Student: What surface of the target, an Hpt domain-containing protein from Nostocales, does the nanobody cover?

Target: MNQGLSNFPDTQHSIDPAVLESLRVMLGNDEVIFAKVVQCYLEESPQLIQEISKSIHQQEAKNLAQTAHKLKSSSAAMGAMVIHNLCLKLENIGESGNLEGSVEQLYQLTQEFEKVETILQTKINNIQ

Starting nanobody: EVQLVESGGGLVQAGGSLRLSCVASGINYKLEQMAWYRQPPGNERDWVATIVHRFTSYADSVKGRFTVSRDNAKNTLYLQMNSLEPEDTATYYCWDPLKRIWGQGTLVTVSS

The two are predicted to dock like this:
């Protein structure tokens, strides 16, 4: 039953728990390895967000697209689909060479990451 | 109706430090996404640093020497500038990229 989480009021799918459960199963239901993979995402993502911000302000469109693509891919694997969609928009902005709108997407990306960070940290804290 | 006013510029010797402030005026104005730019004499404005929520980023030329921060209770953005070099001589501006508001600027002169 994948339907229960689509009904979260006001918290629109910051983490898709079915995707996150699929990740856990793919890692052999090993809670220690799962926590390490989640922790790696939490450590790497801020570095990618900082690079996205730098690329926007330095008008480095190609680097913006490449960096957004990396965060998009890792976010999809984690079930962070709002981040995934924001990164898709930033990737498209970078590929177009016209960075109009990128500042607004960066703001939303940082706001969403704080929500995702809280959710994921809570889940791996329970493993300890 | 919102104004950004920089202060804290002045003359400093190379190797010295300064802290710039940018005070925002306006009811309920928040410094959620802010940047510092600088304009060296006779040149265009160059990006220096950005803060978005807790995330900061810096131009390579200032990374490790400058720190951007803010105090929302005082509605003030800061730029701490350490290990200043003559190449840091510029008028420094704060910028709100979402509202597209520039401050008036504060001159920093670094003498050798």

Tutor: It lies across a helical face, with the target's Pro46 to Gln58 along one side and Val103 to Glu117 along the other. Numbering is sequential along each chain, not by an antibody scheme. All structures and changes in binding here are computed, with nothing measured at the bench.

Student: What happens with tyrosine in place of the binder's Arg100, in CDR3?

Tutor: That is predicted to be severely damaging. Arginine forms a salt bridge with the target's Glu100, whereas the mutant has no reliable docked position. Losing the positive charge is a plausible cause.

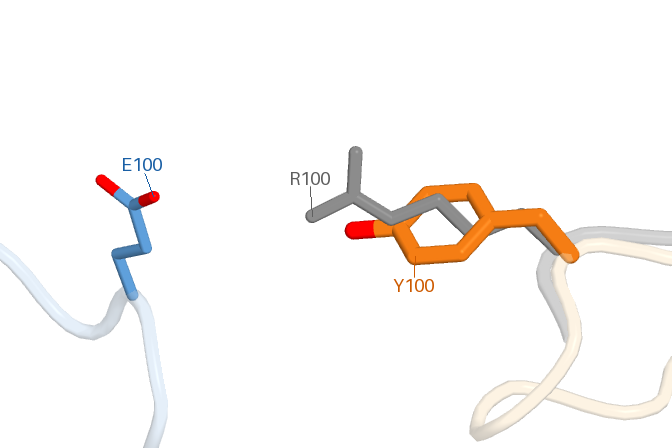
Tyrosine in place of Arg100 near the target's Glu100, with the old side chain gray, the new one orange and target residues blue. Here and below, any dashes link polar atoms that lie close in one sampled model; only those that persist from model to model count as bonds in the text.

Student: And tryptophan in place of His53, in CDR2?

Tutor: It comes out behind in the prediction. Histidine rests against the target's Tyr107, Thr110 and Gln111, hydrogen bonding to Thr110. The mutant docks differently, with tryptophan against the target's Val37, Cys40, Tyr41, Ser74 and Met78, so this is more than a local change.

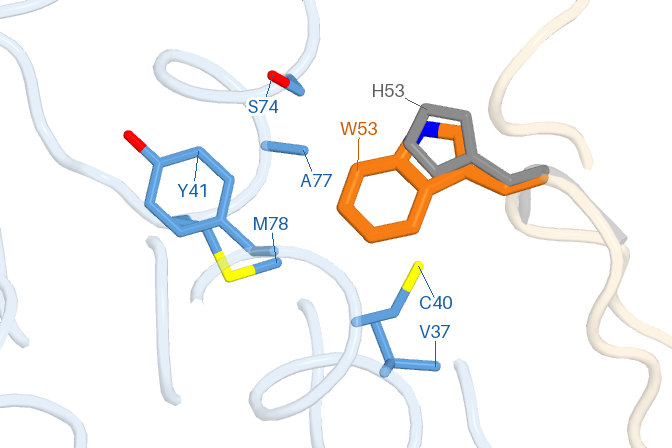
Tryptophan in place of His53 near the target's Val37, Cys40 and Tyr41, with the old binder overlaid on the new pose.

Student: What about serine in place of Leu98, in CDR3?

Tutor: The mutant is far inferior by the score. Leucine lies against the target's Val103, Glu104 and Tyr107, and with serine no dependable pose emerges. A small polar group probably cannot replace that hydrophobic cover.

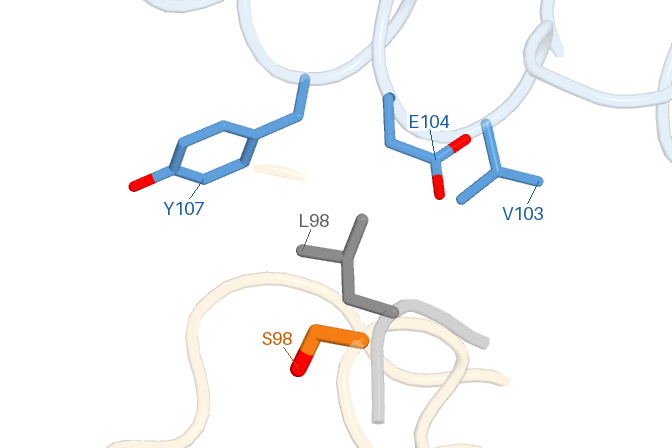
Serine in place of Leu98, overlaid on the earlier pose beside the target's Val103, Glu104 and Tyr107.

Student: Next door, glutamine in place of Pro97?

Tutor: This is predicted to be strongly beneficial, and it becomes the baseline. Proline touches only the target's Val103. Glutamine keeps that contact and also reaches the target's His57, packing against it and forming a hydrogen bond that proline's side chain cannot make.

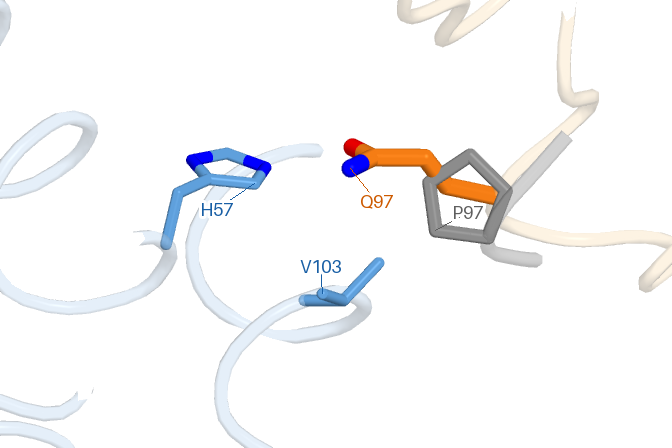
Glutamine in place of Pro97, with the target's His57 and Val103.

Student: How does lysine in place of Arg54, in CDR2, fare?

Tutor: It is predicted to be neutral, so the baseline keeps arginine. Both long, positive side chains form a salt bridge with the target's Glu117.

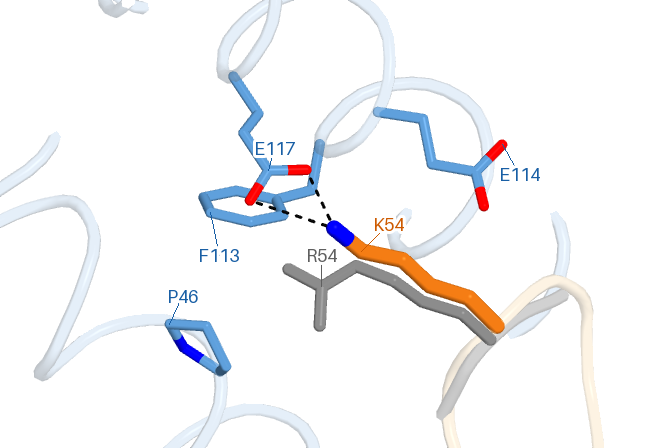
Lysine in place of Arg54, with the target's Phe113, Glu114 and Glu117.

Student: And arginine in place of His53?

Tutor: The prediction puts it level with the baseline, which stands. Arginine keeps histidine's packing on the target's Tyr107, Thr110, Gln111 and Glu114, but trades hydrogen bonds to Thr110 and the Gln111 backbone for a salt bridge to Glu114. Elsewhere, the binder's Phe55 gains the target's Gln50, while its Gln97 loses Val103. These changes may cancel.

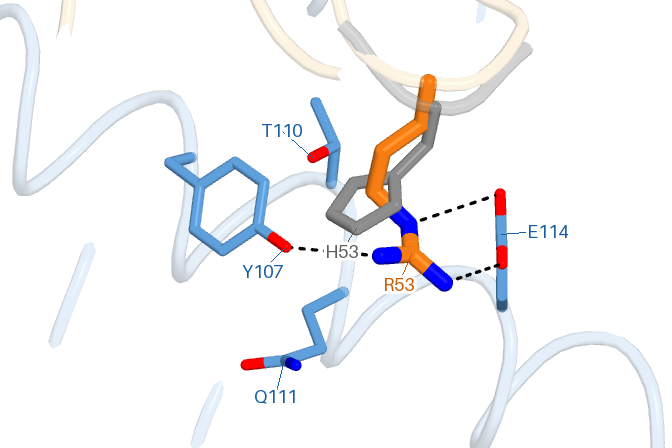
Arginine in place of His53, with the target's Tyr107, Thr110, Gln111 and Glu114.

Student: What does glutamine in place of Arg54 do?

Tutor: It falls far behind in the prediction. Glutamine is polar but uncharged, so it cannot reproduce the salt bridge to the target's Glu117, and the docking becomes uncertain.

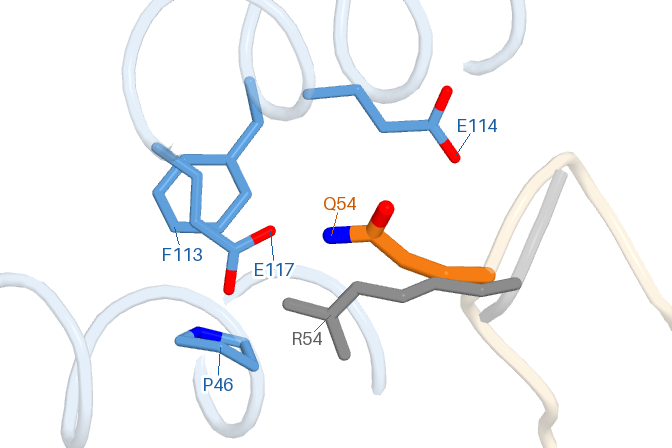
Glutamine in place of Arg54, overlaid on the earlier pose near the target's Glu114 and Glu117.

Student: And histidine in place of Arg54?

Tutor: That is predicted to be highly deleterious too, again without a trustworthy pose. Histidine is shorter and mostly uncharged at neutral pH. Together, the substitutions here suggest that the target's Glu117 needs a long, positively charged partner.

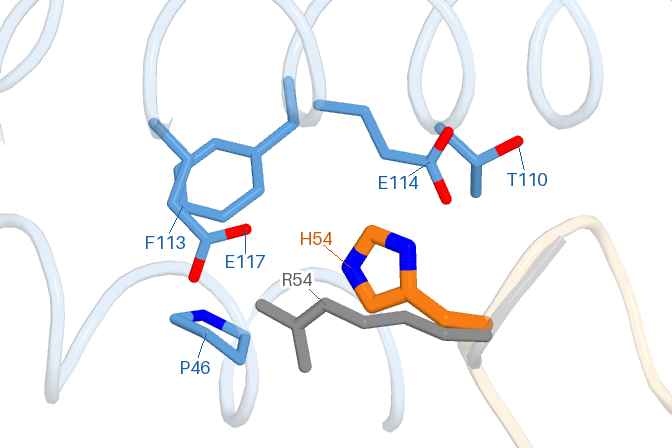
Histidine in place of Arg54, overlaid on the earlier pose near the target's Phe113, Glu114 and Glu117.

Student: What about glycine in place of Ser57, in CDR2?

Tutor: The mutant is much inferior by the score. Serine hydrogen bonds to the target's Ser53 and touches its Lys54, while glycine makes no consistent contact. The binder's Val52 also loses the target's Leu106. The missing hydroxyl may matter, as may a looser backbone.

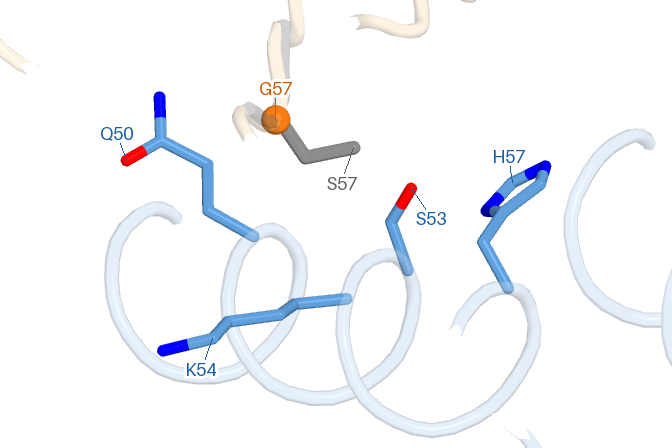
Glycine in place of Ser57, with the target's Ser53, Lys54 and His57.

Student: Isoleucine in place of Thr50, also in CDR2?

Tutor: It is predicted to be damaging. Both residues pack against the target's His57, but only threonine hydrogen bonds to it. The binder's Ser57 gains a bond to the backbone of the target's Gln50, which apparently does not compensate.

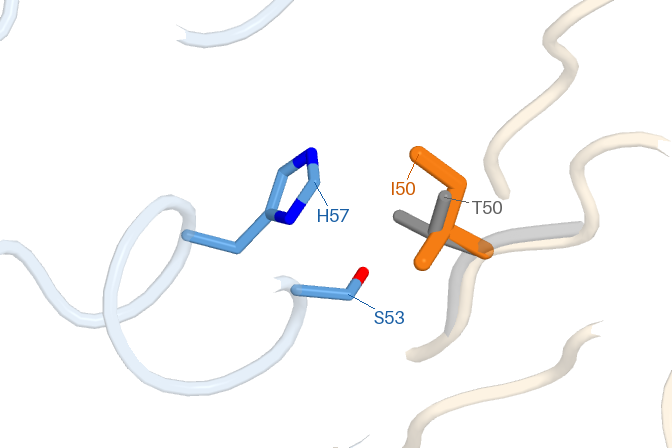
Isoleucine in place of Thr50, with the target's Ser53 and His57.

Student: How about glutamine in place of His53?

Tutor: That comes out far behind in the prediction. The nanobody docks another way, and histidine's contacts around the target's Thr110 give way to packing on Val37 and Cys40, with a hydrogen bond to the Val37 backbone. The contacts don't explain why it moves.

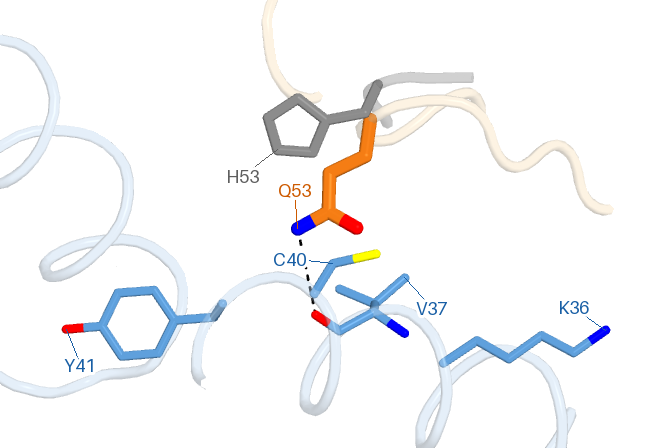
Glutamine in place of His53 near the target's Val37 and Cys40, with the old binder overlaid on the new pose.

Student: And serine in place of Val52, in CDR2?

Tutor: This edit is predicted to be advantageous and joins Gln97 in the baseline. Valine packs against the target's Leu106, Tyr107 and Thr110. Serine touches only Thr110, but hydrogen bonds to it. Meanwhile the binder's Gln33 gains contact with Leu106 and a bond to the Tyr107 backbone, perhaps because the smaller neighbor leaves it room.

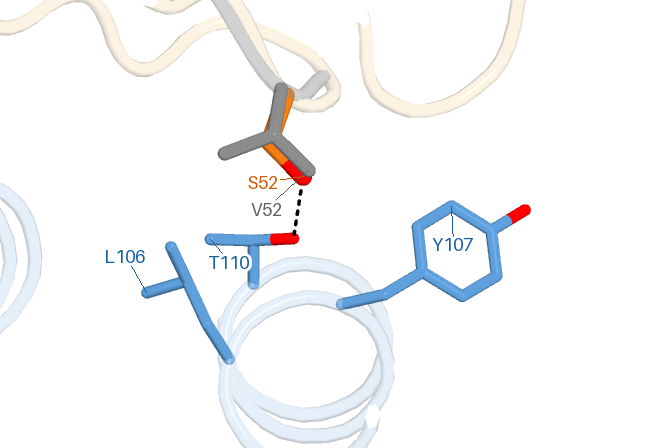
Serine in place of Val52, with the target's Leu106, Tyr107 and Thr110.

Student: What happens with valine in place of Ser57?

Tutor: It is inferior to the new baseline by the score. Valine rests against the target's Ser53 and Lys54 but cannot make serine's hydrogen bond to Ser53, and it trails even though the binder's Thr56 backbone gains a bond to the target's Gln50. As with glycine, the lost hydroxyl is a likely cause.

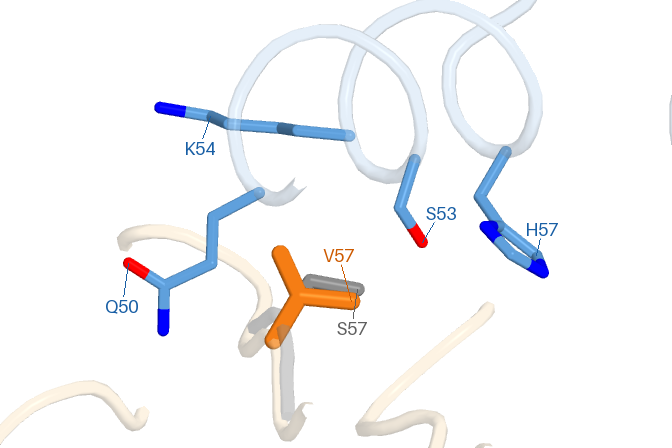
Valine in place of Ser57, with the target's Gln50, Ser53 and Lys54.

Student: Tryptophan in place of Gln33, in CDR1?

Tutor: It is predicted to be deleterious. Glutamine hydrogen bonds to the backbone at the target's Val103 and Tyr107 and packs against Leu106 and Tyr107. Tryptophan touches all three but makes neither bond. The binder's Thr50 also loses the target's His57, and its Glu32 stops packing on Tyr107. Despite new contacts from the binder's His53 and Arg54, the bulky ring seems to disturb the fit.

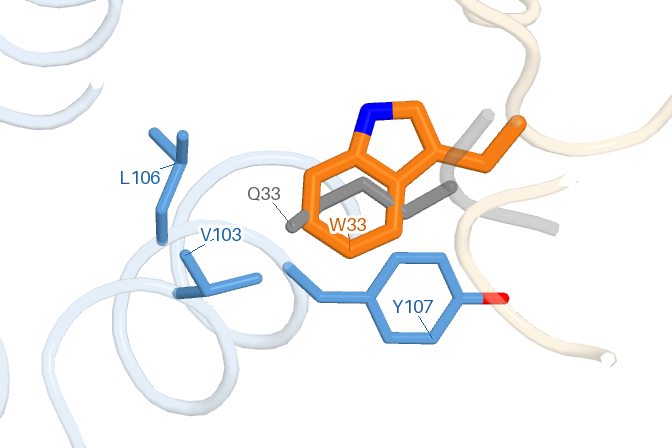
Tryptophan in place of Gln33, with the target's Val103, Leu106 and Tyr107.

Student: And lysine in place of Arg100?

Tutor: That is predicted to be tolerated, without a gain, so arginine stays. In this baseline arginine pairs with the target's Glu104, and lysine makes the same salt bridge. Set beside tyrosine, this suggests that charge is what counts.

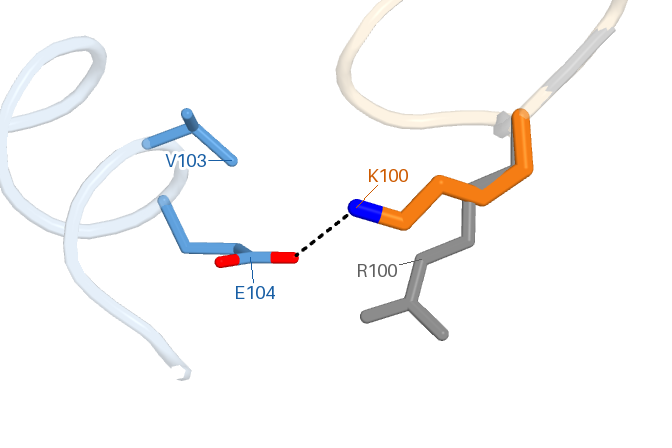
Lysine in place of Arg100, with the target's Val103 and Glu104.

Student: What about serine in place of His53?

Tutor: It is about even by the score, and histidine is retained. Serine gives up the target's Tyr107 and Gln111, still touches Thr110 and Glu114, and shifts the hydrogen bond from Thr110 to Glu114. Since arginine is also tolerated while glutamine and tryptophan are not, size alone cannot explain this position.

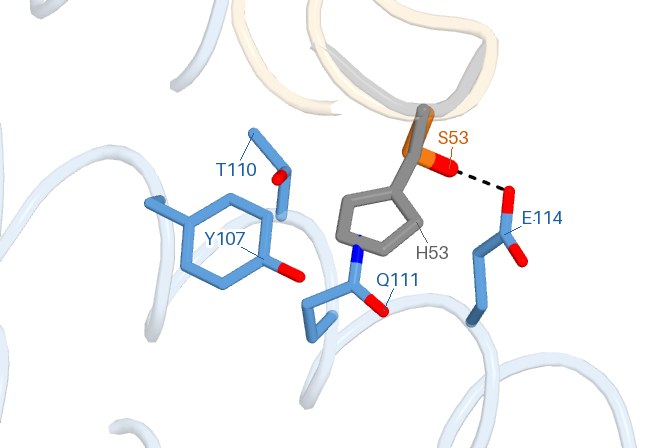
Serine in place of His53, with the target's Tyr107, Thr110, Gln111 and Glu114.

Student: And asparagine in place of Ser52?

Tutor: The mutant comes out behind in the prediction. Asparagine keeps the packing and hydrogen bond with the target's Thr110, but its neighbors rearrange. The binder's Gln33 loses its bond to the Tyr107 backbone, and its His53 loses Tyr107 and the bond to Thr110, gaining one to Glu114. Despite other new contacts nearby, this suggests that anything larger than serine, valine included, crowds the site.

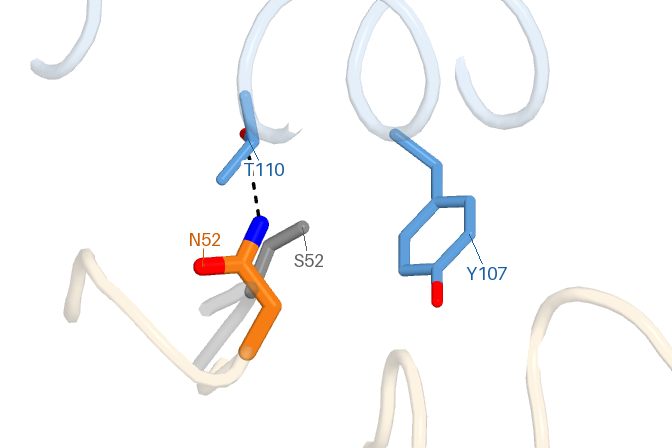
Asparagine in place of Ser52, with the target's Tyr107 and Thr110.

Student: How does lysine in place of Leu98 fare?

Tutor: It is predicted to be very damaging. Leucine packs against the target's Glu104 and Tyr107, whereas lysine finds no lasting contact, even with that glutamate nearby. The binder's Glu32 and Gln33 lose contacts too, although its Asp60 gains some. As with serine, the hydrophobic packing appears hard to replace.

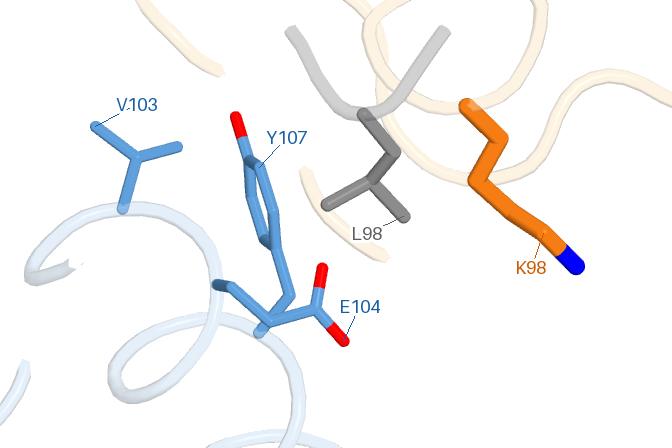
Lysine in place of Leu98, with the target's Val103, Glu104 and Tyr107.

Student: And glutamate in place of Gln97?

Tutor: It is superior by the score and becomes the baseline. Glutamate keeps the packing and hydrogen bond with the target's His57 but drops the contact with Val103. A carboxylate may be a better partner for the histidine, though the contacts alone don't establish that.

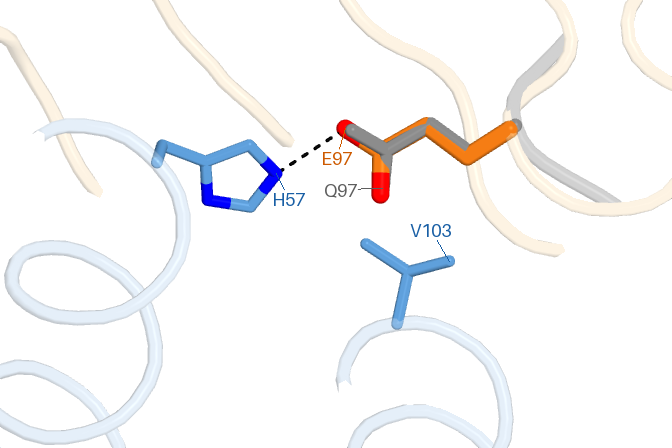
Glutamate in place of Gln97, with the target's His57 and Val103.

Student: Which design is best overall?

Tutor: The one with serine in place of Val52 and glutamate in place of Pro97. It comes out far ahead of the start in the prediction, with a confidently modelled interface.

Final nanobody: EVQLVESGGGLVQAGGSLRLSCVASGINYKLEQMAWYRQPPGNERDWVATISHRFTSYADSVKGRFTVSRDNAKNTLYLQMNSLEPEDTATYYCWDELKRIWGQGTLVTVSS

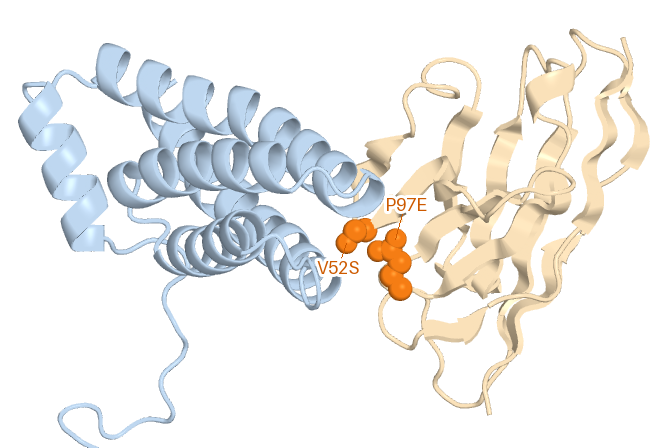
The whole final complex, with the target pale blue, the binder pale orange and the side chains that differ from the start as orange spheres.

Student: So what does this target want from a binder?

Tutor: The predictions favor hydrogen-bond partners for the target's His57, supplied by the binder's Thr50 and Glu97. They favor small hydroxyl side chains at binder positions 52 and 57, facing the target's Thr110 and Ser53, and glutamine at 33 to reach the target's backbone. Binder positions 54 and 100 suit arginine or lysine, opposite the target's Glu117 and Glu104, while 98 suits hydrophobic leucine against Tyr107. Position 53 accepts histidine, arginine or serine. The binder's Glu32, Trp47, Phe55 and Asp60 also make contacts, but no mutant tests them.

The predictions argue against removing either positive charge, making position 98 polar, giving up the hydroxyls at 50 or 57, adding bulk at 33 or 52, and putting tryptophan or glutamine at 53.